Student: Here is the target, a PqqD family protein from Sellimonas: MKIRENLMLCRLGEEFVIVFADKKGDSPRDPIVLNQMESVFWKMFRKGMTPDAIRRQIQEEYDVEPDVLEADWEEFLEKLRANKMLDEIDS

And here is the starting minibinder, 88 residues long: NPPPKKIKVILEGGGPSKDELVSILATIIIRLGKMLGLENKIPKAIKKLYKFSKKVPDDDLEALKELFKKIVLEEFNVKLTIEQKPEN

Co-folded model of the target and the binder:
Amino acid sequence: MKIRENLMLCRLGEEFVIVFADKKGDSPRDPIVLNQMESVFWKMFRKGMTPDAIRRQIQEEYDVEPDVLEADWEEFLEKLRANKMLDEIDS
Amino acid sequence: NPPPKKIKVILEGGGPSKDELVSILATIIIRLGKMLGLENKIPKAIKKLYKFSKKVPDDDLEALKELFKKIVLEEFNVKLTIEQKPEN
């Protein structure tokens, strides 16, 4: 499972947005807004970190409860999946 | 008459083609228009981007960013700065 290639994270003022880098000039789409923690998840996941590695690094850098982190991660994945931003590949 | 609002844009990724960058910038126009309550100006801003970007050489992405900044200033009264950061 990985994030699709035609997507870029963009900081726009105080917001984080996912923008589409479509090559063929399709009609532009509404960007997806991320909060700060979701932007951290995106950066780590985009560079190929596993969910377990992401969780461990976040717990070292941030003061967050493990149960809250697990819930936030699953919500983030669900958000990406609902917006068709994941490649669901077994193995 | 009001002074332009200043907004900073950071692109988190490197190496888009001209066509990819045009698509990225068009998406940013949509979000800016909605943030500012200027949805009625989004179509014109996007049309300007597509029309004038055709005149920008494929390898001059800085000129494309400058064109985009001019369009956003004209249509939304926003002075943008754009930085591009490579992927981590």

Where do they meet?

Tutor: The binder's first strand pairs with the target's backbone at L9, R11 and G13. Its first helix covers target M8, C10, L12, V17 and V19 and reaches the loop from A21 to P31. All structures and binding outcomes here are computed, not measured. Each design is compared with the parent, the best so far.

Student: Binder I28 touches target C10 and L12, while R31 lies against L12, V17, P31 and V33 and pairs with E15. Should I expect I28Q with R31E to boost binding?

Tutor: No, expect a large decline, with no reliable pose predicted. Glutamine puts a polar group on a greasy patch, and glutamate may repel target E15. Either could be responsible.

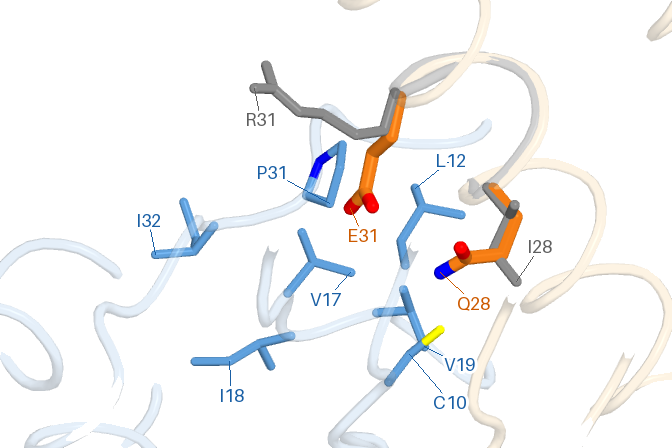
I28Q and R31E laid onto the parent's pose near target C10, L12, V17 and P31, with old side chains gray, new ones orange and target residues blue. The close-ups each come from a single predicted structure, whose polar contacts are dashed; a bond that most other predictions lack is treated as absent in the text.

Student: Binder I7 rests on target L12. Up, down, or flat: predicted binding after I7A?

Tutor: Down. Alanine makes no lasting contact, and binder I28 loses target C10. A methyl group is probably too small to cover the leucine.

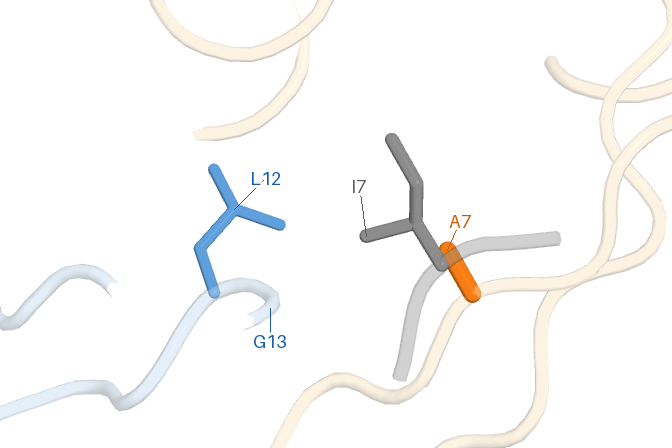
I7A beside target L12 and G13.

Student: Binder S23 touches target A21 and D22 and hydrogen-bonds to the backbone of F20 and D22. Is S23N with R31Q, which replaces that arginine paired with E15, something I'd regret ordering?

Tutor: No, predicted binding improves, and this becomes the parent. N23 bonds to the backbone of target A21 and touches K23. Q31 keeps L12, V17 and P31 and hydrogen-bonds to E15. Binder T27 gains a bond to target R29's backbone, while K34 loses its salt bridge to target D30. Neutral amides seem to suit these spots, but neither swap can take the credit alone.

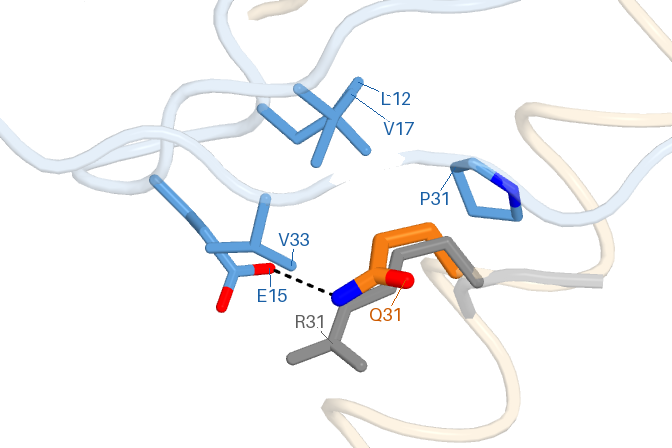
R31Q among target L12, E15, V17, P31 and V33.

Student: Back to binder I28, on target C10 and L12. What's the verdict on I28V?

Tutor: Neutral, with predicted binding unchanged, so I28 stays. Valine keeps only L12, but binder L32 now touches that leucine too, perhaps compensating.

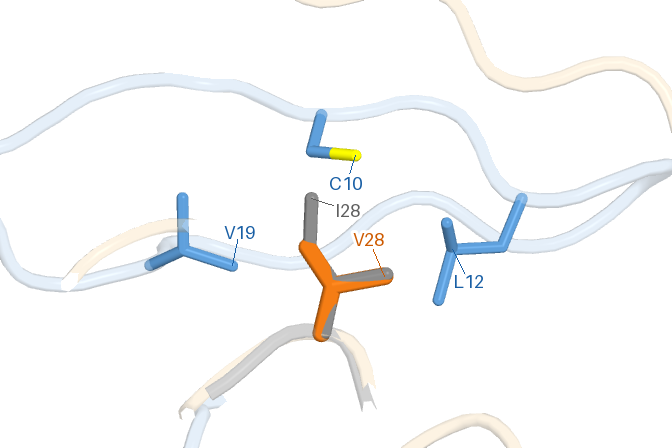
I28V near target C10, L12 and V19.

Student: Binder L11 sits against target M8 and C10. Which direction does binding take with L11P?

Tutor: Steeply downward in the prediction, with no dependable pose. Proline probably distorts the strand between binder I10 and E12, both of which pair with the target's backbone.

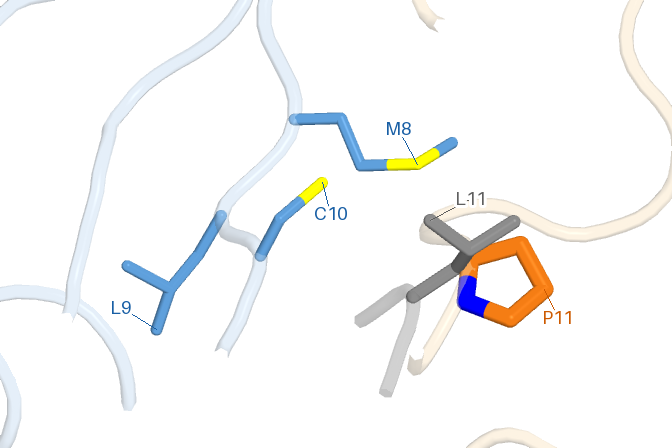
L11P laid onto the parent's pose beside target M8, L9 and C10.

Student: Binder T27 touches target V19 and P31 and bonds to R29's backbone. Should I expect a boost from T27I?

Tutor: No, expect a large decline. Isoleucine adds contact with target F20 but loses the hydrogen bond, and binder N23 slips off D22. The nearby backbone probably needs a polar partner.

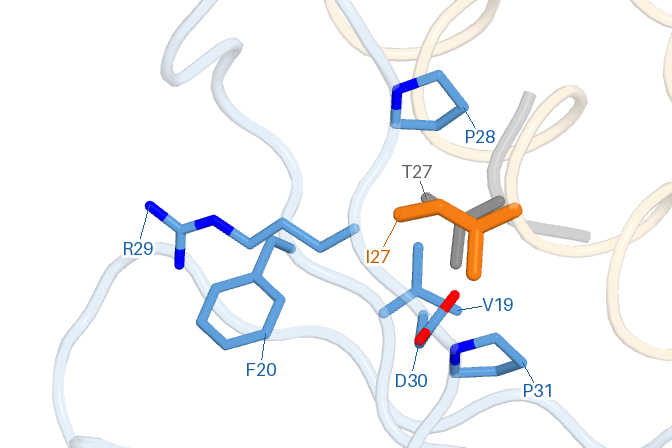
T27I near target V19, F20, R29 and P31.

Student: In this parent, binder I7 only grazes target L12 and G13. Up, down, or flat after I7L?

Tutor: Flat, as modelled, so I7 stays. Leucine settles against both. Given the alanine result, hydrophobic bulk may matter more than exact shape.

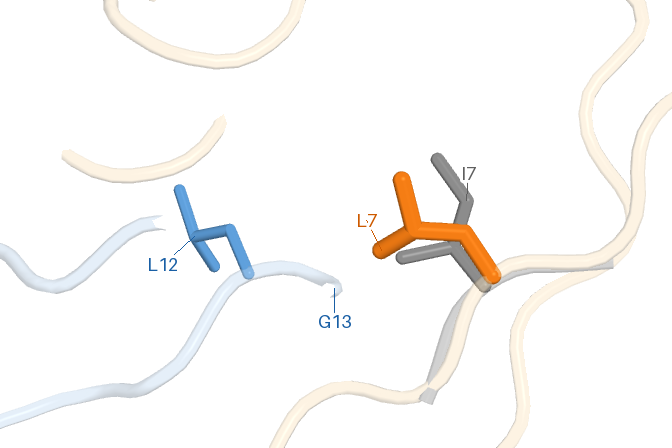
I7L beside target L12 and G13.

Student: Binder L11 covers target M8 and C10, and I30 touches P28 and P31. Would I regret ordering L11F with I30F?

Tutor: Probably, as predicted binding gets much worse. F11 keeps both partners, but F30 loses P28, and binder T27 loses its bond to R29. The rings may be too bulky, though I can't say which matters.

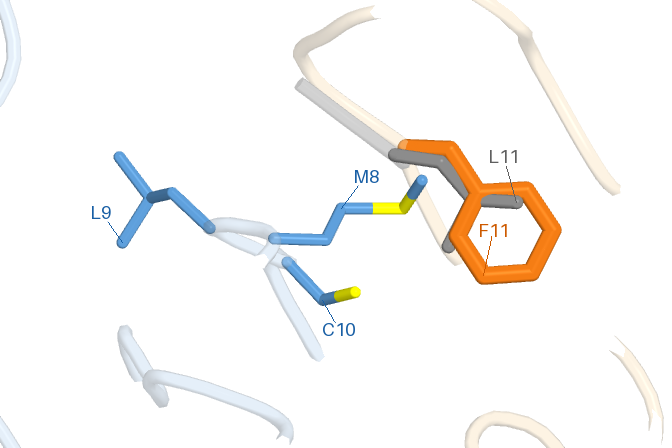
L11F beside target M8, L9 and C10.

Student: What's the verdict on I30H alone, replacing the isoleucine on those target prolines?

Tutor: Unfavourable, with far weaker predicted binding. Histidine keeps P28 but loses P31. Binder T27 loses its R29 bond and N23 its D22 contact, although the K34 salt bridge returns. Both rings tried here miss a proline, suggesting an aliphatic side chain fits better.

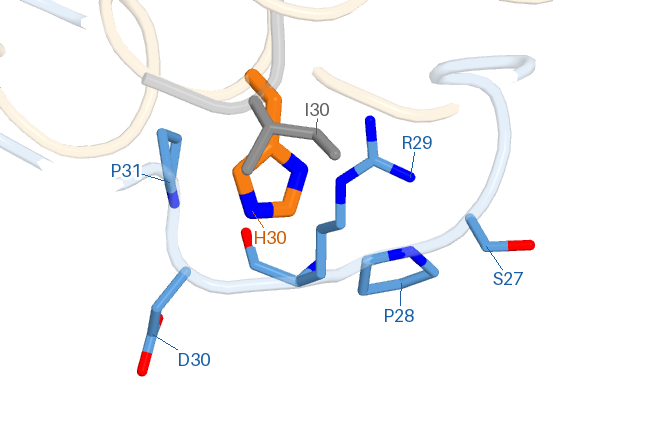
I30H against the target loop from S27 to P31.

Student: Binder T27 still sits on target V19 and P31, bonded to R29's backbone. Which way does binding move with T27Q?

Tutor: Upward in the prediction, making this the parent. Glutamine keeps V19 and P31, adds F20, and bonds to F20's backbone in place of R29's. Binder K34 regains target D30, while N23 stops packing against the loop. Isoleucine also reached F20, so the polar tip likely makes the difference.

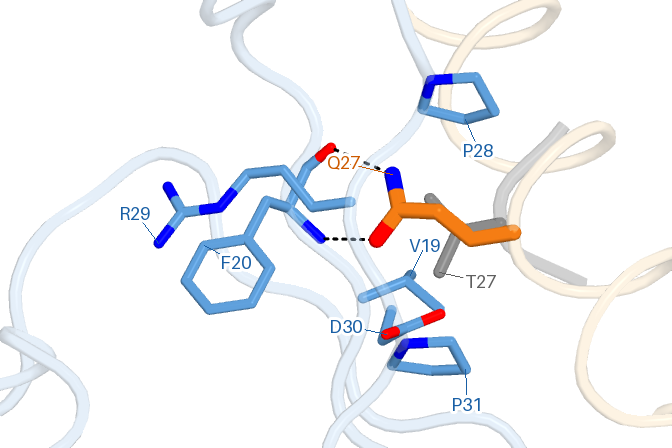
T27Q near target V19, F20, R29 and P31.

Student: Binder K8 pairs backbone to backbone with target G13, and E87 forms a salt bridge with R46. Should I expect K8P with E87M to boost binding?

Tutor: No, expect no change, so neither is kept. P8 touches G13 and retains the bond, presumably through its carbonyl, since proline has no backbone NH. M87 still touches R46, and binder D19 meets target K23.

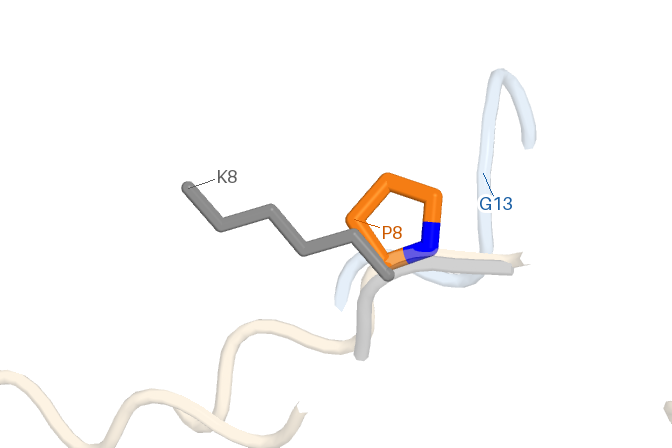
K8P beside target G13.

Student: And E87S, shortening that partner of target R46: up, down, or flat?

Tutor: Predicted flat, so E87 stays. Serine has no steady contact, which suggests this salt bridge from the binder's tail contributes little.

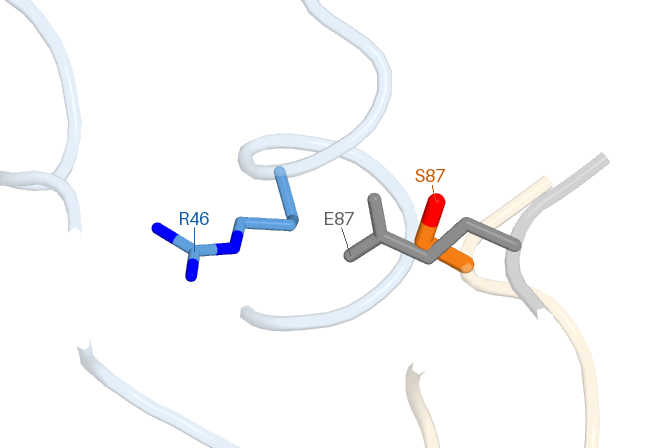
E87S near target R46.

Student: Binder E12 touches target L9, pairs with its backbone and forms a salt bridge with K43. Would I regret ordering E12W?

Tutor: Not really; predicted binding is unchanged, and the parent stands. Tryptophan keeps the backbone bond and spreads over target L9, C10, R11, F16 and K43. Binder I28 regains C10, but N23 loses its A21 bond and I24 loses M8, so gains and losses may cancel.

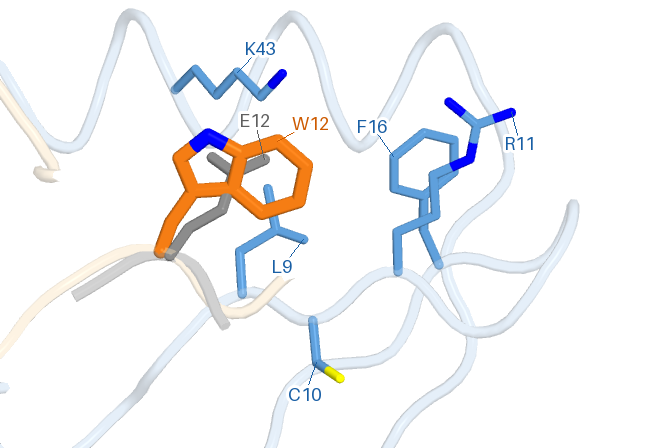
E12W among target L9, C10, R11, F16 and K43.

Student: Binder N23 now bonds to the backbone of target F20, A21 and D22. What's the verdict on N23Q?

Tutor: Neutral in the prediction, so N23 stays. Glutamine gives up those bonds and touches target K24, while binder Y50 meets target P28. The bonds seem dispensable in this parent.

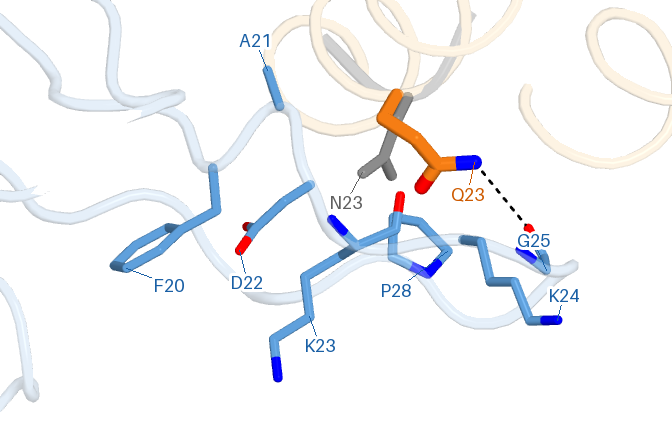
N23Q beside the target stretch from F20 to G25, and P28.

Student: E12K reverses the charge facing target K43. In which direction does binding go?

Tutor: No change is predicted, and E12 stays. Lysine keeps its contact and backbone bond with target L9, despite the like charge nearby. The backbone pairing probably matters more than the salt bridge.

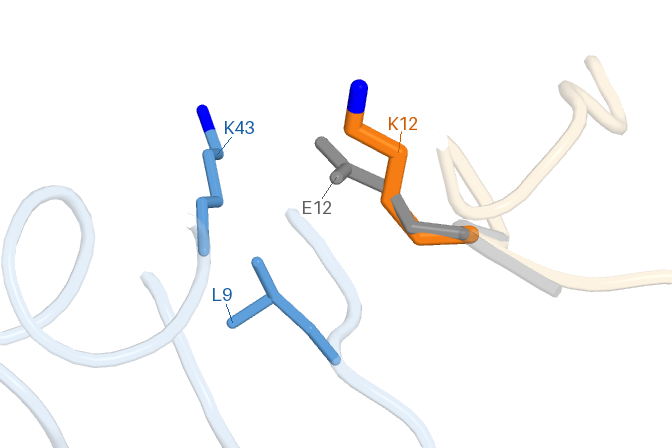
E12K near target L9 and K43.

Student: Should I expect a boost from E12M with N23D, replacing the partners of target K43 and of the F20 to D22 backbone?

Tutor: No, expect no change, so the parent remains. M12 keeps the backbone bond and lies against L9 and K43. D23 only brushes the loop, and binder E20 picks up target K23. Both positions again look tolerant.

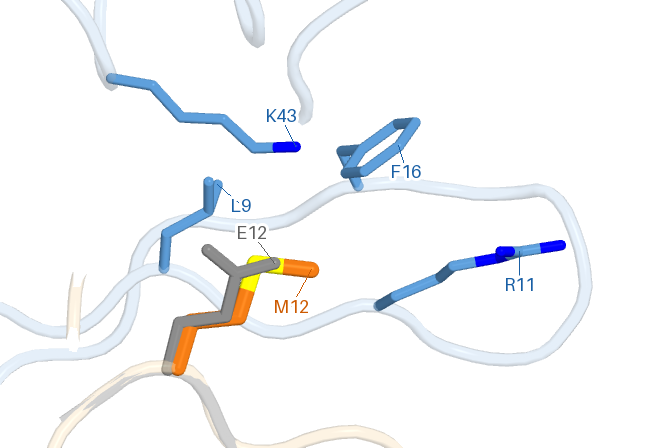
E12M near target L9, R11, F16 and K43.

Student: Binder L11 touches target M8 and C10, and I24 touches M8, V19 and A21. Up, down, or flat after L11M with I24E?

Tutor: Far down, as modelled. Neither new residue holds a steady contact. A charge on that hydrophobic patch is the likelier cause, but the swaps aren't tested separately.

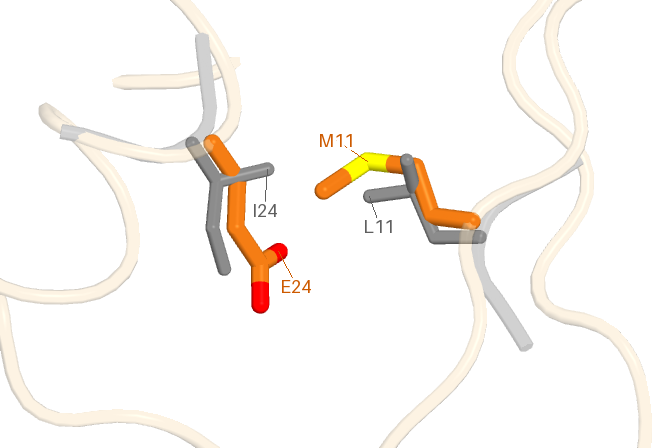
L11M and I24E, with the old binder laid onto the new pose and no target residue close enough to draw.

Student: Which design comes out best overall?

Tutor: The one carrying S23N, T27Q and R31Q, with a confident modelled interface and far better predicted binding than the start: NPPPKKIKVILEGGGPSKDELVNILAQIIIQLGKMLGLENKIPKAIKKLYKFSKKVPDDDLEALKELFKKIVLEEFNVKLTIEQKPEN

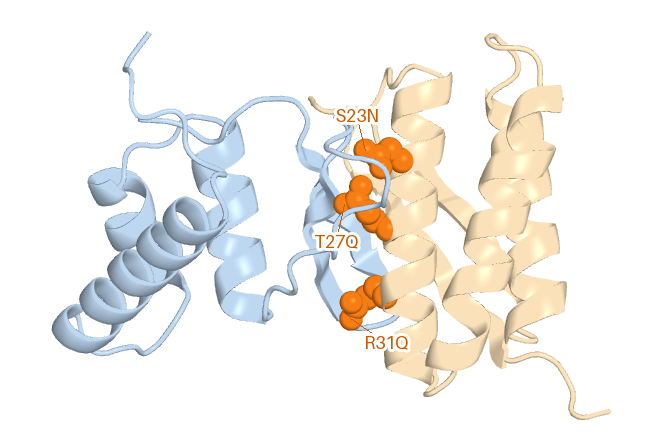
The final complex, with the target pale blue, the binder pale orange and side chains that differ from the start as orange spheres.

Student: So what does this target want from a binder?

Tutor: The predictions favor a strand that pairs through binder positions 8, 10 and 12, beside aliphatic side chains covering target M8, C10, L12 and V19. That means isoleucine or leucine at 7, leucine at 11, isoleucine at 24, and isoleucine or valine at 28, though the evidence for 24 comes from a paired swap. They also favor isoleucine at 30, on the target's prolines, and glutamine at 27, which both packs and bonds to backbone. Glutamine at 31 suits target E15, but its benefit is only seen together with S23N.

In the final design, the side chains at 8, 12, 23 and 87 look forgiving. The predictions argue against alanine at 7, proline at 11, isoleucine at 27 and rings at 30 and, less certainly, against acids at 24 or 31 and a polar residue at 28.